# Mutating a nanobody against a Capnocytophaga DUF2141 protein

The target is a DUF2141 domain-containing protein from Capnocytophaga.

Target sequence: MTSSVIYSRLNVKMKSGDTAFSEDISLEKGTCVGVVFIPFKKQEPEFAVDIEIRLPQGGVLLNPTDYRDYTHKGGGFFNGMKQVNFPTNNNRFFISVNSENQLVNDFNGQLIFAIKREEE

Starting nanobody, numbered sequentially rather than by an antibody scheme: EVQLVESGGGVVQPGGSLRLSCAASGSISSFYFLYWYRQAAGIERELIATIDSGGDTMYVDSVKGRFTISRDNSENTMYLQMNSLRAEDTGLYYCAANEDERLGAIDYWGQGTLVTVSS

Predicted complex (target, then binder):
């Protein structure tokens, strides 16, 4: 079962002073079953830095919540990811990261998507 | 303060093998996740493999079946065995570690070791 799971990656790169980041990612055909954000260094903002995932048509797929909702919850790598369940259909999804205030330090990390391929 | 130092990089022909090491100045048994990242020229660094404290591994699809991550807590060293190397595996390879599973952020980074796959 886990051998049929693949991982797609998107780097989030926000500099000190930024409030917003946007990028798109193409997700291979299947079902996205997990998402995790791994900051490249410890982050300490005293305000929200929200992550939002939107559908190819622009509608909201995952409502914006603070990046800490996406950080790893412990256990094995897959089991500690935020659990999600949406079809990917070889679509391009839009990722927005919005900080409530100007960032004091760089906010860099990697957003990782676990995708269960259909042909299994 | 823990330092991570990679070694074992070099020049190798396609189809060849290399073994990378990541030595820690402290005990690696205290780390929940250990990681290998790689960075090709002009690209942001990317996760390629991880091993948790229980020995469970994750590999990204492009290296699965060719690379093996392992850890030796008695030697304070993590390894990456890379087989069937391809030109696209060329890059700077970093080890990284987390102490606490709940923090989610990388706590320590190595300096990187260069792997060049060319004929």
């Amino acid at each position: 079962m886990t051998s049929s799971v693949i991982y797609s990656r998107l780097n989030v790169k926000m500099k000190s002073g930024d409030t917003a980041f946007s990028e798109d990612i193409s997700l291979e055909k299947g079902t996205c079953v997990g998402v995790v954000f791994i900051p490249f260094k410890k982050q300490e903002p005293e305000f929200a830095v929200d992550i939002e995932i939107r559908l190819p048509q622009g509608g909201v797929l995952l409502n914006p919540t603070d990046y800490r909702d996406y950080t790893h919850k412990g256990g094995g790598f897959f089991n500690g990811m935020k659990q999600v369940n949406f079809p990917t259909n070889n679509n391009r999804f839009f990722i927005s990261v919005n900080s409530e205030n100007q960032l004091v330090n760089d906010f860099n990390g990697q957003l990782i998507f676990a995708i269960k391929r259909e042909e299994e | 303060e823990v330092q991570l130092v990679e070694s074992g990089g070099g020049v190798v022909q396609p189809g060849g093998s290399l073994r990378l090491s990541c030595a820690a100045s402290g005990s690696i048994s205290s780390f929940y996740f250990l990681y290998w990242y790689r960075q090709a020229a002009g690209i942001e660094r990317e996760l390629i493999a991880t091993i948790d404290s229980g020995g469970d591994t994750m590999y990204v699809d492009s290296v699965k079946g060719r690379f093996t991550i392992s850890r030796d807590n008695s030697e304070n060293t993590m390894y990456l065995q890379m087989n069937s190397l391809r030109a696209e595996d060329t890059g700077l390879y970093y080890c990284a570690a987390n102490e606490d599973e709940r923090l989610g952020a990388i706590d320590y980074w190595g300096q990187g070791t260069l792997v060049t796959v060319s004929s």

All structures and binding effects described here are computed predictions, not measurements.

Variant 1. The mutation modeled here is Y59W, in CDR2, and it appears to leave binding about the same. Tyrosine only grazes target Y7, and the larger tryptophan does no more, so this position probably contributes little to the interface. The starting sequence remains the working design.

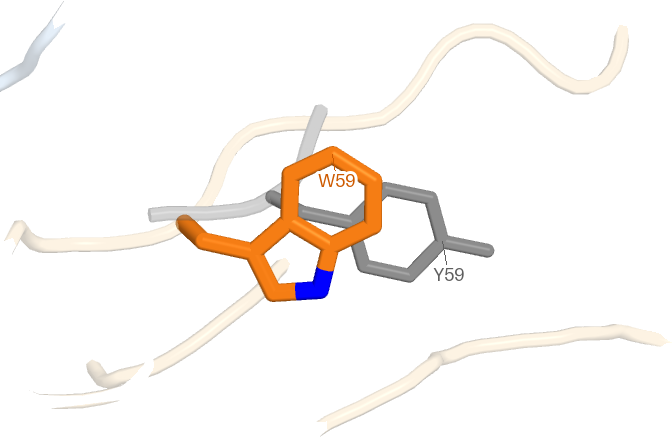
Y59W, with the old side chain in gray and the new in orange; target residues, blue in close-ups, are too distant to be drawn here. Dashes in these pictures mark polar contacts in a single prediction; the description keeps to bonds found in a majority of the models.

Variant 2. With M58G in CDR2, predicted binding is diminished. Methionine rests against target Y7 and F77, whereas the glycine variant cannot be placed reliably on the target. Removing the side chain probably costs nonpolar contact with both rings. M58 stays.

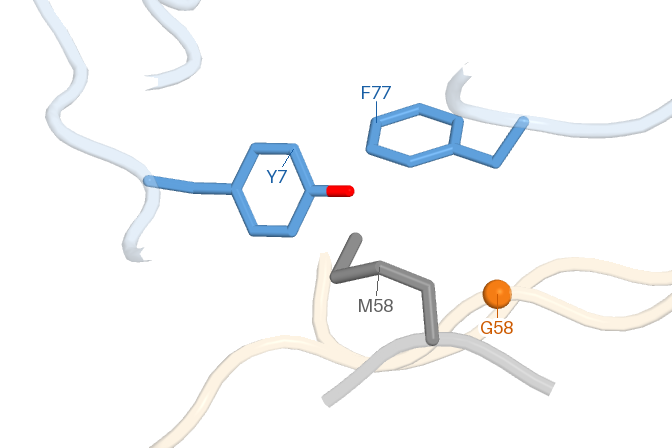
M58G beside target Y7 and F77.

Variant 3. Here is what A105M in CDR3 does to the binder: it keeps predicted affinity roughly unchanged. Alanine sits against target P39, while methionine gives up that contact and merely brushes target K42. The longer side chain seems to find nothing to fill, and A105 is retained.

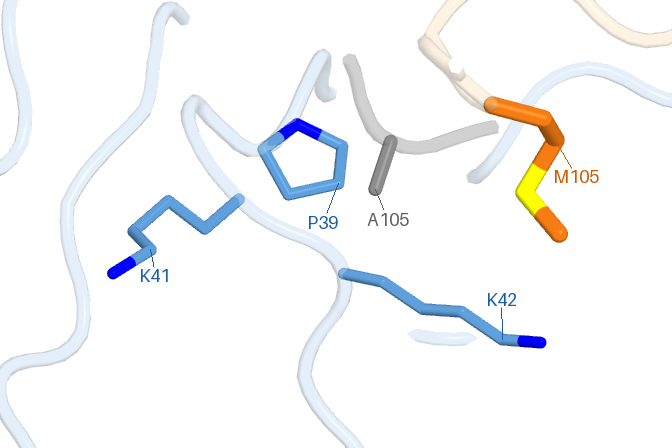
A105M with target P39, K41 and K42.

Variant 4. The model suggests that G104A, in CDR3, leaves affinity higher than before. Glycine makes only glancing contact with target I38, P39 and H72, but alanine settles against H72. Binder E101 also gains a backbone hydrogen bond with target G74. The methyl group may both add contact and restrain a flexible loop. G104A enters the working design.

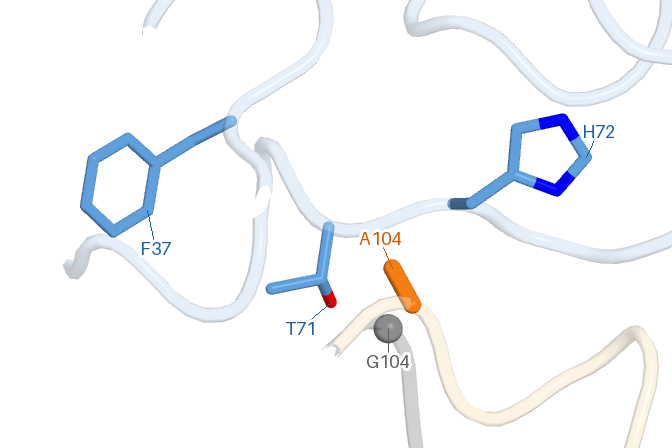
G104A near target F37, T71 and H72.

Variant 5. The binder is modified through A104F, and its predicted affinity falls sharply. Alanine lies against target H72, but phenylalanine yields no dependable bound structure, so there are no new contacts to interpret. The loop, with its present sequence, may be unable to seat the ring. The working design keeps A104.

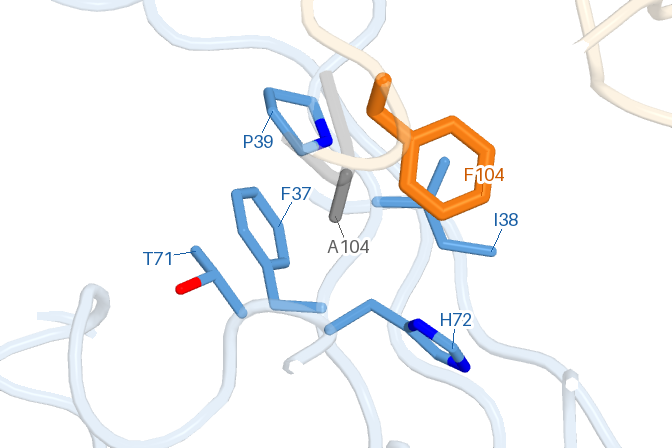
A104F with target F37, I38, P39, T71 and H72.

Variant 6. Grafting T50Q onto CDR2 of the working design greatly loosens its modeled grip. Both threonine and glutamine contact F77, in a target helix, but binder Y32 loses its packing against target G75, and binder E44 its salt bridge to target K13. A longer side chain here may push the binder out of register. T50 stays.

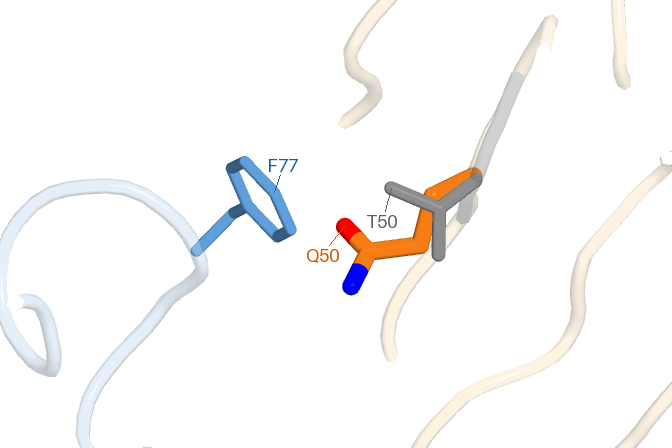
T50Q beside target F77.

Variant 7. Modeled in this case is I106K, in CDR3, and it appears to impair binding severely. Isoleucine nestles against target I38 and F40 while its backbone hydrogen-bonds to that of target P39. The lysine variant has no reliable placement, plausibly because a long, charged side chain suits this nonpolar patch poorly. The mutation is dropped.

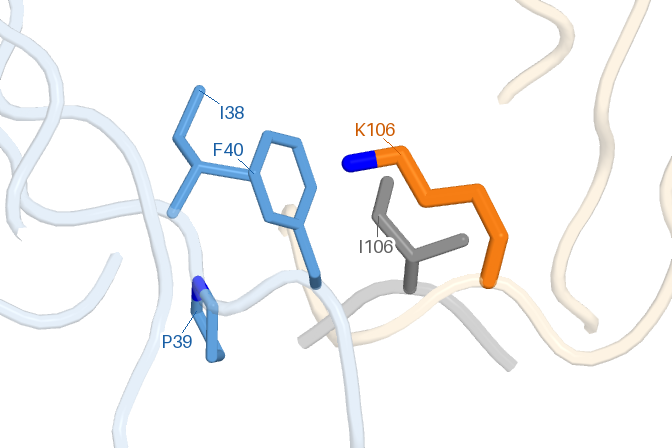
I106K with target I38, P39 and F40.

Variant 8. With I106F, predicted binding is greatly diminished. Phenylalanine is nonpolar like isoleucine, yet no trustworthy complex emerges to show it taking over the contacts with target I38, P39 and F40. Hydrophobicity alone seems insufficient, and the broad ring may be a poor fit. I106 remains.

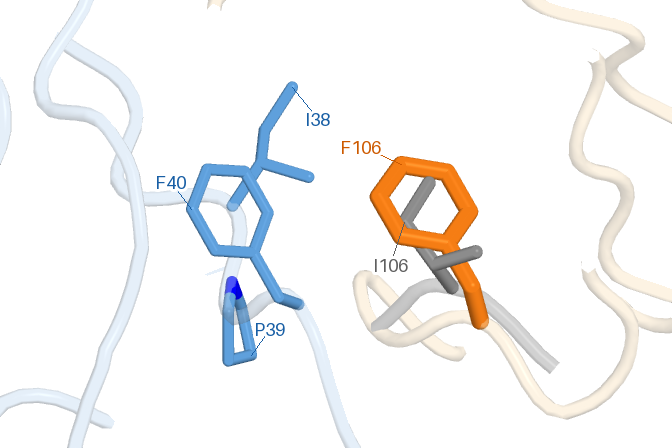
I106F near target I38, P39 and F40.

Variant 9. Here is what I106L does: it lowers predicted affinity steeply. Leucine has the same atoms as isoleucine but branches one carbon farther from the backbone, and even this leaves the bound arrangement uncertain. Together, the three substitutions suggest that the site by target I38 and F40 depends on isoleucine's shape, whose branching may also favor the extended backbone that pairs with target P39. I106 is kept.

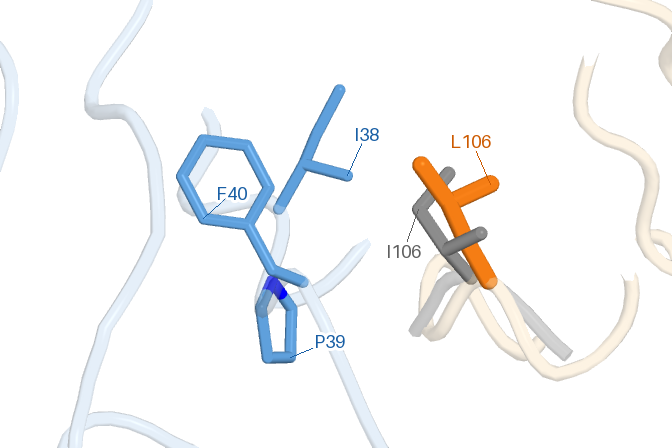
I106L beside target I38, P39 and F40.

Variant 10. The model suggests that E101S, in CDR3, leaves affinity about where it was. Glutamate lies against target G74 and shares a backbone hydrogen bond with it, while serine only skims target H72 and G74. Those glutamate contacts seem dispensable, but with no clear gain the working design keeps E101.

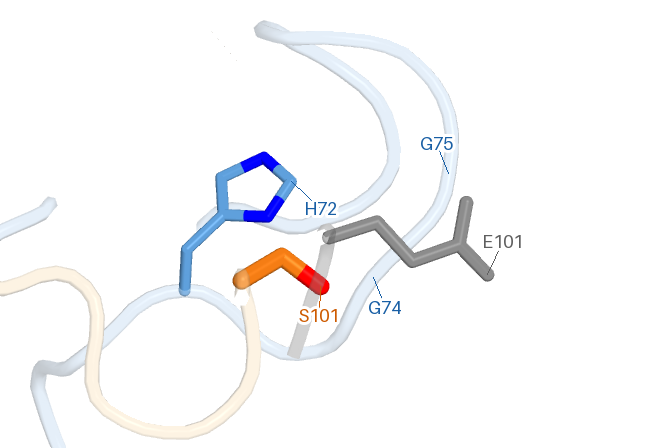
E101S with target H72, G74 and G75.

Variant 11. The same position is modified through E101A, and predicted affinity holds steady. The close contacts with target G74 give way to light ones along target H72, K73 and G74, while binder A105 gains contact with target K42. As with serine, neither glutamate's charge nor its length appears necessary. The working design is unchanged.

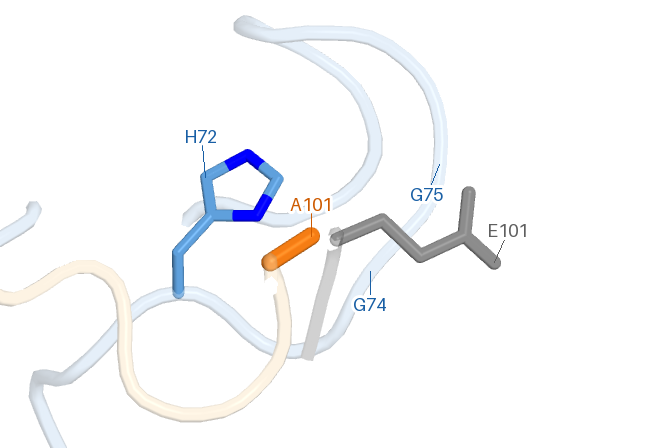
E101A near target H72, G74 and G75.

Variant 12. Grafting L103S onto CDR3 improves the working design's predicted grip. Leucine has no consistent contact with the target, whereas serine forms a backbone-to-backbone hydrogen bond with target H72. The similar bond between binder E101 and target G74 disappears. Since the new bond does not use serine's hydroxyl, the benefit may come from a change in how the loop lies. L103S is carried forward alongside G104A.

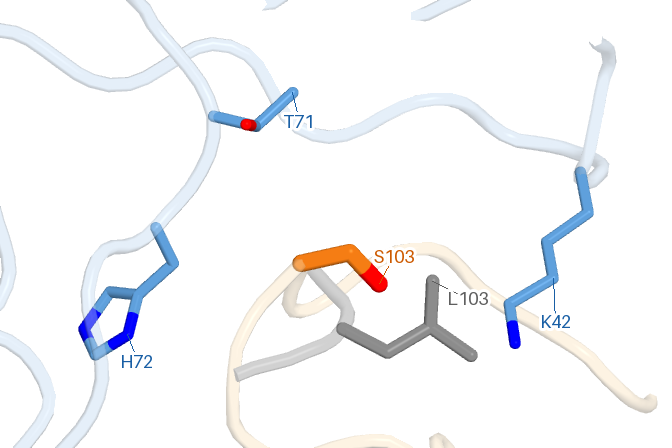
L103S with target K42, T71 and H72.

Variant 13. The mutation modeled here is D107P, in CDR3, and it appears to weaken binding drastically. Aspartate has only a faint contact with target K42, and the proline variant cannot be positioned with confidence. Losing that contact hardly explains the result. More likely, proline's constrained backbone distorts the loop next to binder I106. D107 stays.

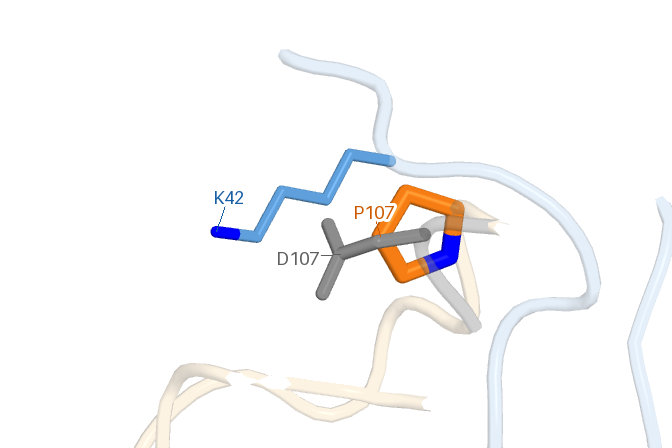
D107P near target K42, with the variant laid onto the earlier design's pose.

Variant 14. With M58V in CDR2, predicted binding is reduced. Valine still reaches target Y7 and F77, but contacts shift elsewhere. Binder L47 loses target F77 and binder E101 loses target G74 and G75, while CDR1 gains contacts with target G74 and G76. Taken with M58G, this suggests that methionine's length and flexibility let the binder sit more favorably. M58 is retained.

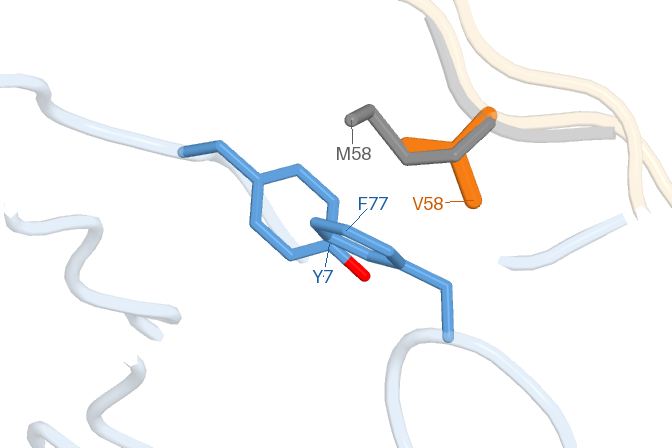
M58V beside target Y7 and F77.

Variant 15. Here is what F33Y in CDR1 does: it lowers predicted affinity. Phenylalanine contacts both target H72 and F77. Tyrosine keeps H72 and adds a hydrogen bond to it, but no longer rests on F77. Binder Y32 and R45 also lose their packing against target G75 and F40, respectively. The added polar bonding apparently does not repay the lost packing, and F33 stays.

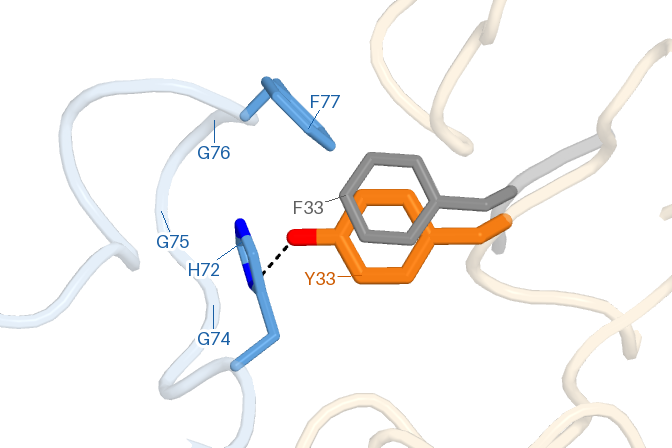
F33Y with target H72, G74, G75, G76 and F77.

Variant 16. The model suggests that A104F, now made next to binder S103, leaves affinity higher than before. Alanine contacts target H72 alone, while phenylalanine spans H72 and G74, although binder E101 loses its contacts with target G74 and G75. The only sequence difference from variant 5 is serine instead of leucine at binder position 103, which may let the loop accommodate the ring. A mutation's effect can thus reverse when its neighbor changes. A104F joins the working design.

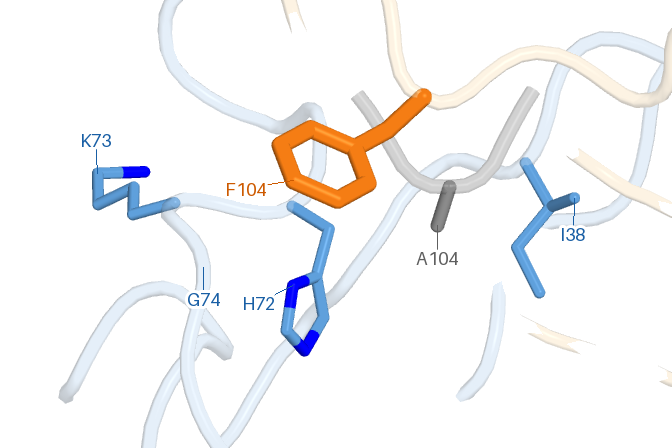
A104F with target I38, H72, K73 and G74.

Variant 17. CDR2 is modified through T50Y, and predicted affinity falls steeply. Tyrosine keeps the contact with target F77, and binder D56 gains contacts with target G76 and F77. However, binder F33 loses both target H72 and F77, and binder Y32 loses its hydrogen bond to target G75. As with glutamine, extra bulk here seems to disturb CDR1. T50 is kept.

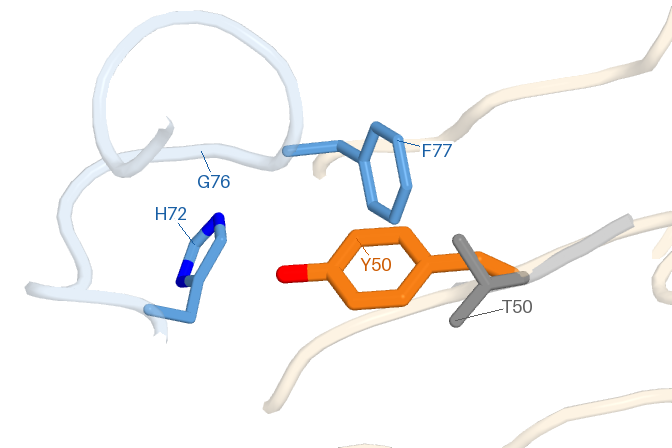
T50Y near target H72, G76 and F77.

Variant 18. Grafting S103I onto CDR3 leaves the modeled grip essentially unchanged. In the working design, serine now only brushes target K42 and T71. Isoleucine lies against target I38, H72 and F77 and makes a backbone hydrogen bond with H72. These gains may be offset by losses elsewhere: hydrogen bonds from binder Y32 to target G75 and from binder R45 to target N11, and the salt bridge from binder D100 to target K42. S103 stays.

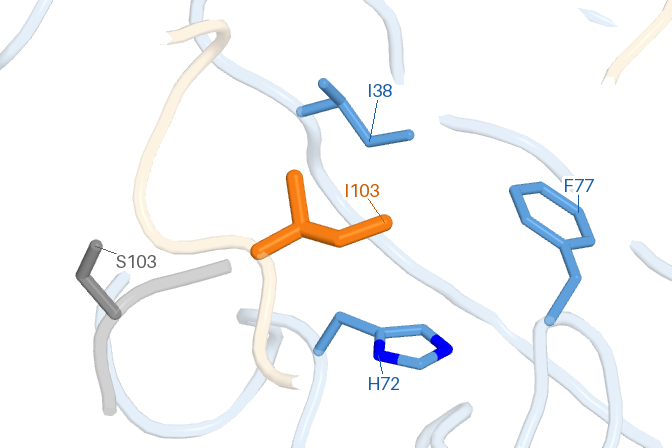
S103I with target I38, H72 and F77, with the old binder laid onto the new pose.

The best design overall is variant 16, which differs from the start by L103S and G104F. It is predicted to bind far better than the starting nanobody, and its interface is modeled with confidence.

Final sequence: EVQLVESGGGVVQPGGSLRLSCAASGSISSFYFLYWYRQAAGIERELIATIDSGGDTMYVDSVKGRFTISRDNSENTMYLQMNSLRAEDTGLYYCAANEDERSFAIDYWGQGTLVTVSS

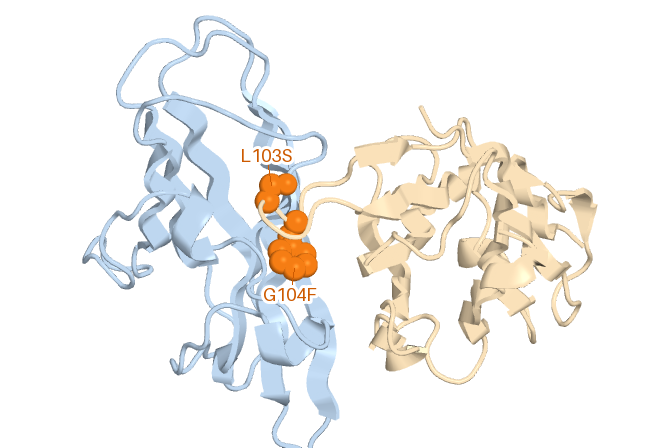
The whole final complex, with the target in pale blue, the binder in pale orange and the side chains that differ from the start as orange spheres.

For this target, the predictions favor a binder that covers two largely nonpolar patches. At target I38, P39 and F40, they favor isoleucine at binder position 106, supported by A105 and the aromatic framework residues Y37 and W109. Around target Y7, H72 and F77, they favor a binder with phenylalanine at 33, compact threonine at 50, flexible methionine at 58 and phenylalanine at 104. That last ring is favored with serine at 103, and isoleucine there does about as well.

The framework also supplies polar contacts, though no variant tests them. Binder E44, E46 and D61 form modeled salt bridges with target K13, R9 and R117, respectively, and the backbones of binder R45 and L47 hydrogen-bond to residues in the target's strands. Binder positions 59, 101 and 105 tolerate the substitutions tried, without clear benefit.

The predictions argue against enlarging binder residue 50, shortening 58, adding a hydroxyl at 33, placing proline at 107, pairing F104 with L103, or replacing I106, even with leucine. They favor new contacts only when these fit with the rest of the interface.